User: The target is a SEC-C domain-containing protein from Eubacteriales, and the binder is a 67-residue minibinder.

Target: MSYYQDWTIKSENVENEQLYRAYVQRYYDLEKAAYDKILSEYPNNKELLVGTAKEMADKFGFPYSEMEVFVGFLDGIKNSLNNTLVVDEIVDDTPIELDIDYKKLYLNMLDAKADWLYKLSSWNQVFDQETMDSLKQEFRQSNMAHSDKVGRNDPCPCGSGKKYKKCCINK

Starting design: MNDDEIFVRWLLRQIRRVVRRRLREIKRNGGDDSALLEKLVRLVSAFLALILRQMARMLEEEEEEEQ

The two are predicted to dock like this:
Amino acid sequence: MSYYQDWTIKSENVENEQLYRAYVQRYYDLEKAAYDKILSEYPNNKELLVGTAKEMADKFGFPYSEMEVFVGFLDGIKNSLNNTLVVDEIVDDTPIELDIDYKKLYLNMLDAKADWLYKLSSWNQVFDQETMDSLKQEFRQSNMAHSDKVGRNDPCPCGSGKKYKKCCINK
Amino acid sequence: MNDDEIFVRWLLRQIRRVVRRRLREIKRNGGDDSALLEKLVRLVSAFLALILRQMARMLEEEEEEEQ
């Protein structure tokens, strides 16, 4: 059984709610710590982001007994990379590079509503507050169901920007 | 944000991830995948039930704290 298959089974096993909750809490803690380390060491994190799966998991603080959780983390970050990462067949010696697009990472954390991640103070190592505010505004603009081909300052087609959810829900 | 809110948001992310993955698997098989579809429906239903129970607990806790 591959790490990715093991992750898939465990992350979908909701038969015992208490055990599942503990598993999810463990994933969240490890994920948050991994992102915090990556962001805190930016821009000097390049050695952290290249290595075998086993070496990288160790550097990120994933115990070897939880390598499937590490592969779950990789599955979560893969859409924020400039390179392609195939998680399905990862083994201990699989070489991995995480070429992170940090703007895309931040936007994806916003899209996931992952407050515990995008509010990490370590983001200040990567972006100043003005840049983060601009990214939040970009995310709001891209979430409108209508075309954004006209300028960013265009009002919501249904009226005021703050009432967009009521108008957009009504189609 | 408290751990209960994080858990609900994680479950919603998990539903989206599971649906996308299972539908891709069904498409790749190219055949009659009614057994895989039934497993998907059961899994999504189990996640939704867990979300609803969690949200009900959170609402009860808010009512108690306000009083």

What is the site like?

Reply: It is largely helical. Target Y20, V24, Y28 and W116 offer aromatic and aliphatic surfaces, accompanied by charged residues such as E12, E17, R21 and E31. Two binder helices lie against it. All structures and binding effects here are computed, not measured.

User: The starting sequence is our working design. Classify the D3->H, L50->P, Q54->D variant as affinity-enhancing, affinity-reducing or neutral.

Reply: Strongly affinity-reducing, by prediction. Binder L50 rests against target V14, E17 and Y20, binder Q54 hydrogen-bonds to target R21, and binder D3 grazes target Q25. The variant cannot be placed reliably, so its contacts are unknown. Proline may disrupt the second helix, but no single substitution can be blamed. None is kept.

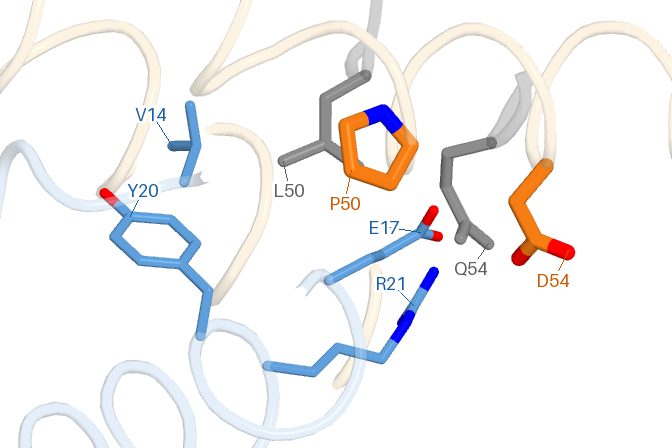
L50->P and Q54->D are laid onto the earlier design's pose, with old side chains gray, new ones orange, and target V14, E17, Y20 and R21 blue. Only one of the repeated predictions is pictured each time, with dashes for its possible hydrogen bonds; the text counts only contacts that most of the models share.

User: Predict the consequence of F7->W with W10->L for target engagement.

Reply: Probably stronger engagement, so both enter the working design. On the first helix, binder W7 covers target Y20, R21 and V24, as phenylalanine did. Binder L10 keeps target V24 but trades target W7, Y20 and Y27 for Y28 and W116. Elsewhere, binder R17 and R21 gain hydrogen bonds to target Y27 and S11, respectively. A larger ring beside a smaller neighbor may fit this hydrophobic patch better, though the credit belongs to the pair.

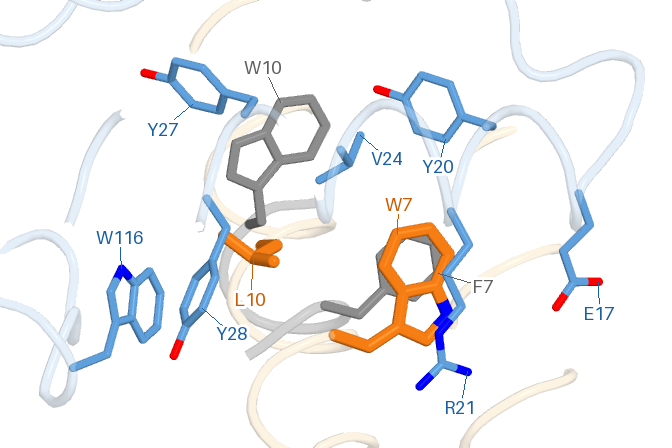
F7->W and W10->L are shown with target Y20, R21, V24, Y27, Y28 and W116.

User: Compare L43->I with the working design: which binds more tightly?

Reply: Neither; their predicted binding looks equivalent, and leucine stays. On the second helix, binder L43 leans on target E12, which isoleucine only brushes. Binder R17 picks up contacts with target D75 and the G72 backbone, without a net benefit.

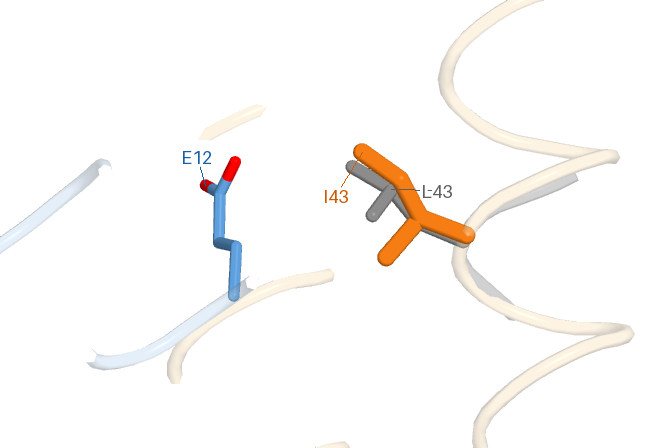
L43->I is shown with target E12.

User: Choose one label for R53->Y: beneficial, detrimental or neutral.

Reply: Detrimental in the prediction, so arginine stays. Binder R53, on the second helix, forms a salt bridge with target E17, whereas tyrosine finds no lasting partner. Losing that charge pair probably outweighs the new contacts of binder R16 and R20 with target D111.

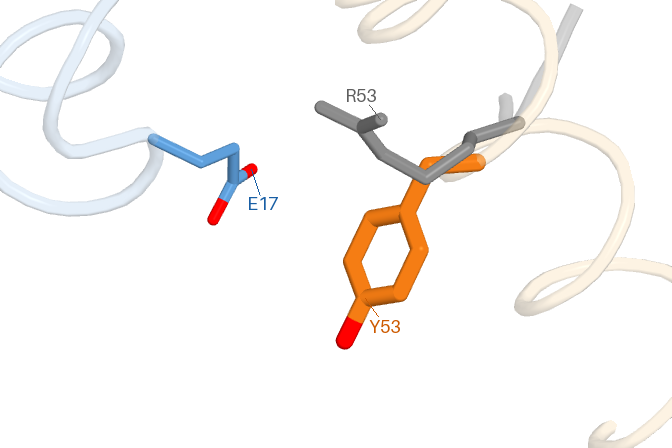
R53->Y is shown with target E17.

User: How does R24->A with L43->Y look for binding?

Reply: Very poor; predicted binding deteriorates sharply, and both are dropped. Binder position 24 has no stable target contact before or after, and binder Y43 still lies against target E12. Binder R21 loses its hydrogen bond to target S11. An aromatic ring may be too bulky at position 43, but the contacts do not explain so large a loss.

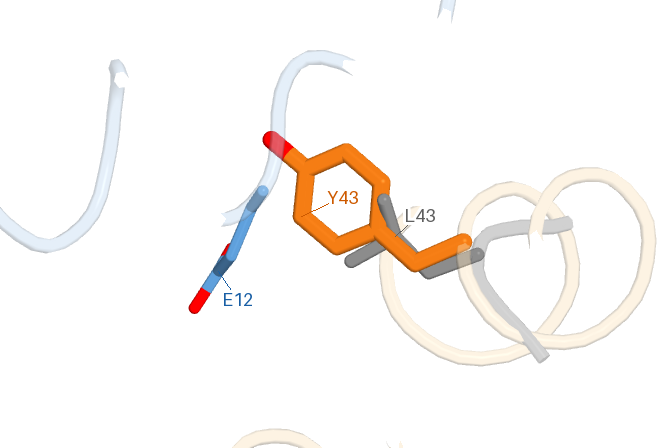
L43->Y is shown with target E12.

User: How would you classify the effect of R13->K with R21->L on affinity?

Reply: Predicted to be affinity-reducing, so neither is kept. Binder K13 preserves the salt bridge to target E31. Binder R21, however, touches target T8, hydrogen-bonds to S11 and pairs with E12, while leucine merely skims target Y4 and E12. Binder R17 shifts from target Y27 to S11 and E12. The lost polar contacts at position 21 are the likelier cause, though this round does not isolate them.

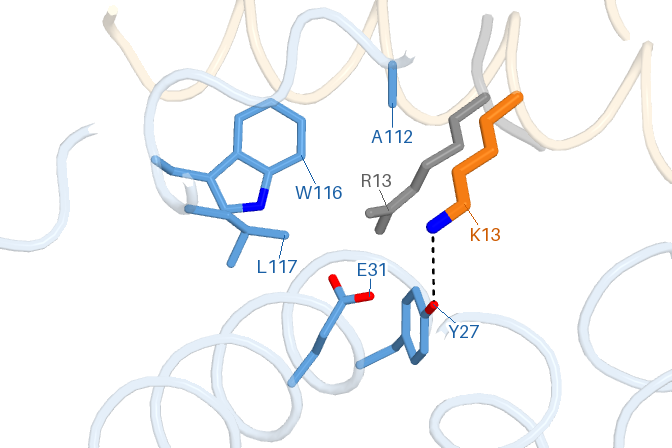
R13->K is shown with target Y27, E31, A112, W116 and L117.

User: What should D4->Y, I6->V and L43->F together do to engagement?

Reply: Much weaker engagement is expected, and the working design stands. Binder position 4 loses its salt bridge to target R21, and the shorter valine at 6 no longer reaches target Y28. Binder F43 still meets target E12. Either loss could matter, as could again placing a ring at 43.

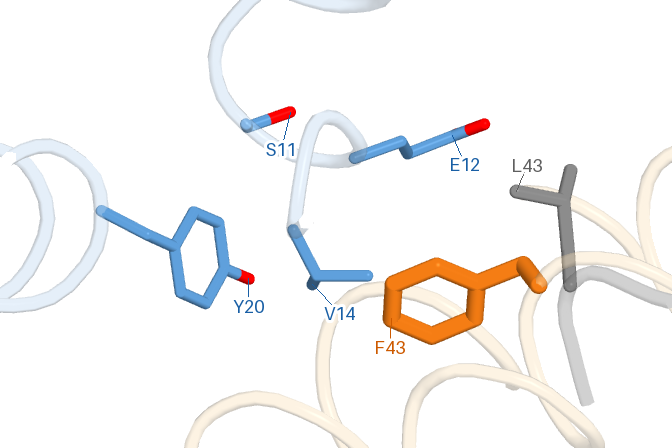
L43->F is shown with target S11, E12, V14 and Y20.

User: Which binds more tightly, the working design or its W7->D, Q14->N variant?

Reply: The working design, by a wide predicted margin, so it stays. Aspartate gives up the contacts of binder W7 with target Y20, R21 and V24. Binder N14 hydrogen-bonds to target Y20 and the S11 backbone, where glutamine made only glancing contact. Those bonds apparently cannot replace a large ring covering nonpolar surface.

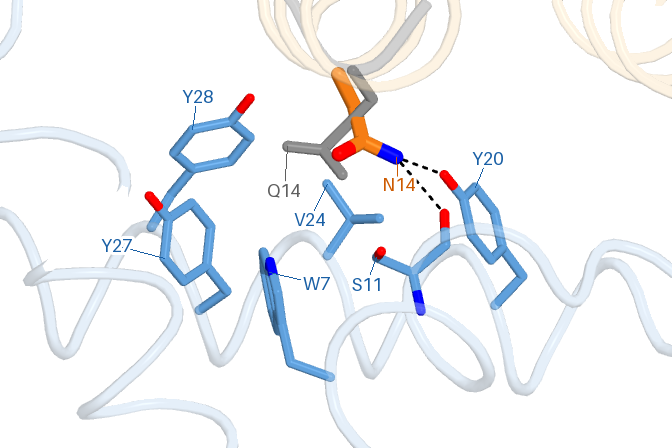
Q14->N is shown with target W7, S11, Y20, V24, Y27 and Y28.

User: Is L50->F beneficial, detrimental or neutral?

Reply: Detrimental, as modelled, so leucine remains. Binder L50 sits against target V14 and E17; phenylalanine keeps both and adds target Y20. Binder Q54 also gains a hydrogen bond to target E17. These contacts do not explain the decline, a reminder that touching more of the target need not help.

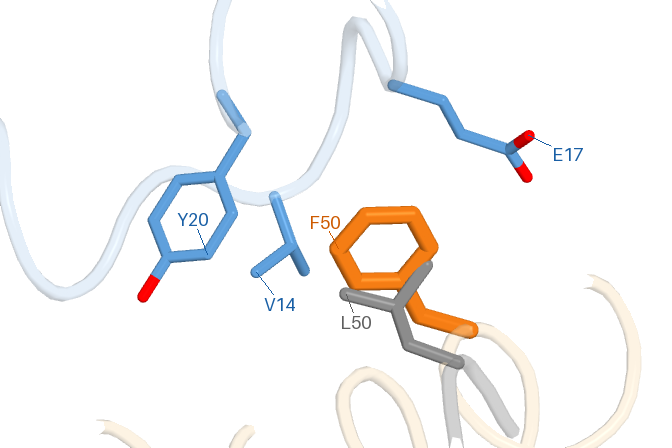
L50->F is shown with target V14, E17 and Y20.

User: How does binding look with L11->F and R16->A?

Reply: Poor; computed binding weakens, and both are discarded. Binder F11 keeps leucine's contact with target Y20 and adds target R21, while alanine removes the salt bridge from binder R16 to target D111. Binder W7 also loses target Y20, and binder D4 loses its pairing with target R21. Crowding by the new ring, the missing charge, or both could be responsible.

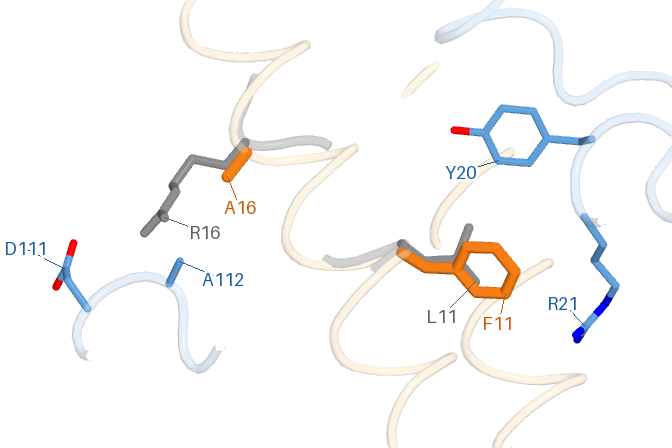
L11->F and R16->A are shown with target Y20, R21, D111 and A112.

User: Classify R17->M by its effect on affinity.

Reply: Affinity-enhancing in the prediction, and it joins the working design. Binder R17, on the first helix, hydrogen-bonds to target Y27; methionine instead settles against target W7. A flexible, uncharged side chain plausibly suits that indole ring and avoids the cost of partly burying a charge.

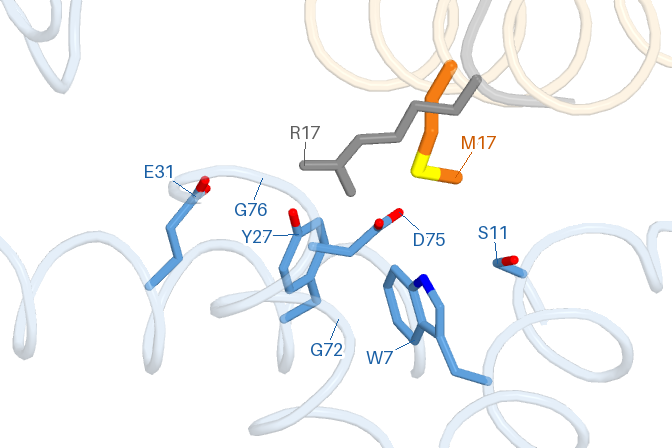
R17->M is shown with target W7, S11, Y27, E31 and D75.

User: Predict how I6->F, R13->Y and R22->N together affect engagement.

Reply: Probably stronger engagement, and all three are carried forward. Binder F6 keeps isoleucine's contact with target Y28 and adds W116. Binder Y13 replaces the salt bridge to target E31 with a hydrogen bond, retains target W116, and also lies against E31, A112 and A114. Binder N22 turns a salt bridge with target E12 into a hydrogen bond. Meanwhile, binder R24 reaches target Y4 and D75. Aromatic packing around target W116 may drive the gain, but the contributions cannot be separated.

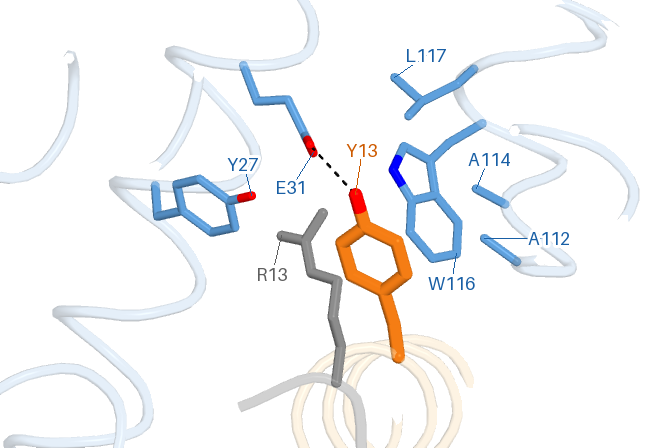
R13->Y is shown with target E31, A112, A114 and W116.

User: Compare R24->E with the working design: which holds the target more tightly?

Reply: Neither; they are predicted to be about equal, so arginine stays. Binder R24 hydrogen-bonds to target Y4 and pairs with D75, but sits near the positive target K78. Glutamate pairs with that lysine instead. This mixed-charge patch seems to accommodate either sign.

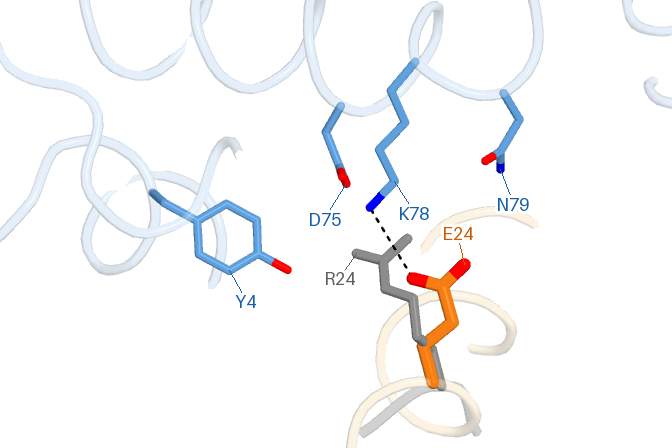
R24->E is shown with target Y4, D75, K78 and N79.

User: Which label fits K27->E with Q54->V: beneficial, detrimental or neutral?

Reply: Neutral, as computed, and neither is adopted. Binder position 27 has no persistent target contact with either charge. Binder Q54 only grazes target E17 and R21, and valine only E17, so there is probably little to lose at either position.

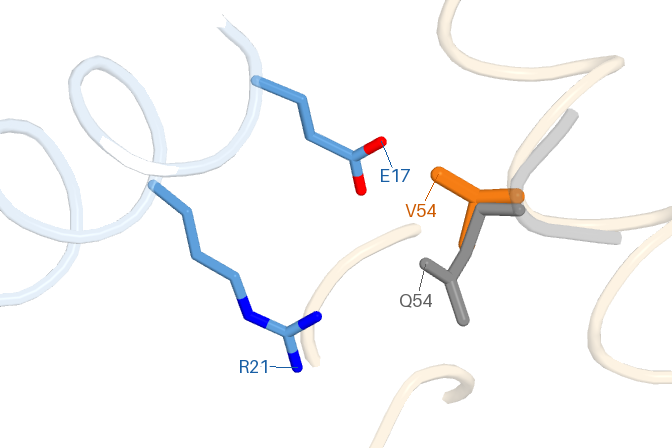
Q54->V is shown with target E17 and R21.

User: How does R20->Y look for binding?

Reply: Unremarkable, with predicted binding about unchanged, so arginine remains. Binder R20 just brushes target D111, and tyrosine makes no sustained contact, suggesting a peripheral position.

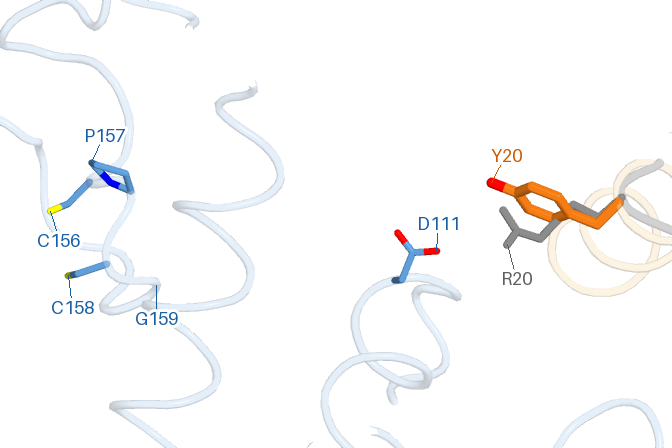
R20->Y is shown with target D111, C156, P157, C158 and G159.

User: Is W7->E on the binder affinity-enhancing, affinity-reducing or neutral?

Reply: Strongly affinity-reducing, by prediction, so tryptophan stays. Glutamate touches target R21 and forms a salt bridge with it, but abandons target Y20 and V24. Binder D3 and D4 also lose their polar links to target R21. As this substitution comes alone, it supports the inference that position 7 needs hydrophobic bulk more than a complementary charge.

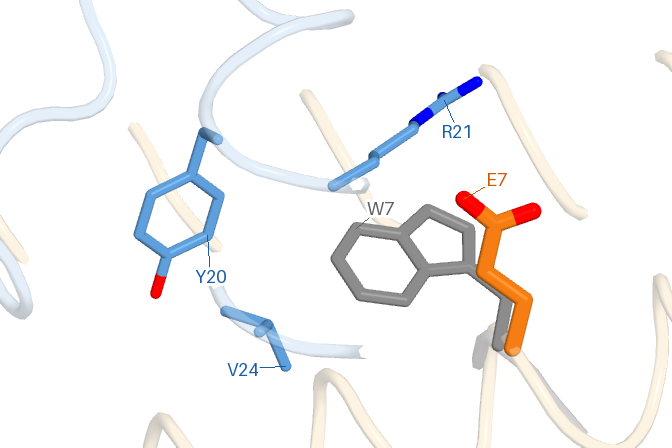
W7->E is shown with target Y20, R21 and V24.

User: Which design is best overall?

Reply: The working design carrying I6->F, F7->W, W10->L, R13->Y, R17->M and R22->N. It is predicted to bind far better than the start, and its interface is modelled with confidence.

Final design: MNDDEFWVRLLLYQIRMVVRRNLREIKRNGGDDSALLEKLVRLVSAFLALILRQMARMLEEEEEEEQ

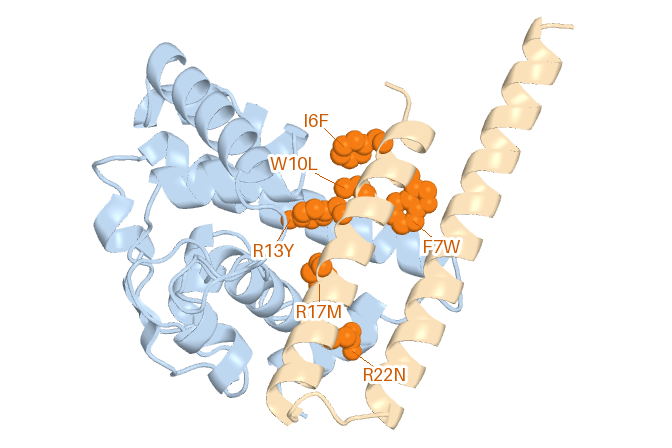
The final complex shows the target in pale blue and the binder in pale orange, with side chains that differ from the start as orange spheres.

User: What does this target want from a binder?

Reply: The predictions favor a hydrophobic face on the first helix. Binder W7 covers target Y20, R21 and V24, and binder M17 meets target W7; single substitutions support both. Binder F6 and L10 cover target Y28 and W116, while binder Y13 combines ring packing with a hydrogen bond to target E31, though these are supported only in combinations.

Around that face, they favor polar partners, most clearly binder R53 for target E17. Grouped substitutions also suggest keeping binder D4 for target R21, binder R16 for target D111, and binder R21 for target S11 and E12. On the second helix, aliphatic side chains fare best among those tried: leucine or isoleucine at 43, and leucine at 50. Binder positions 20, 24, 27 and 54 tolerate some change.

The predictions disfavor acids at binder position 7, phenylalanine at 50 and tyrosine at 53, and, less certainly, rings at 43 and proline within the second helix.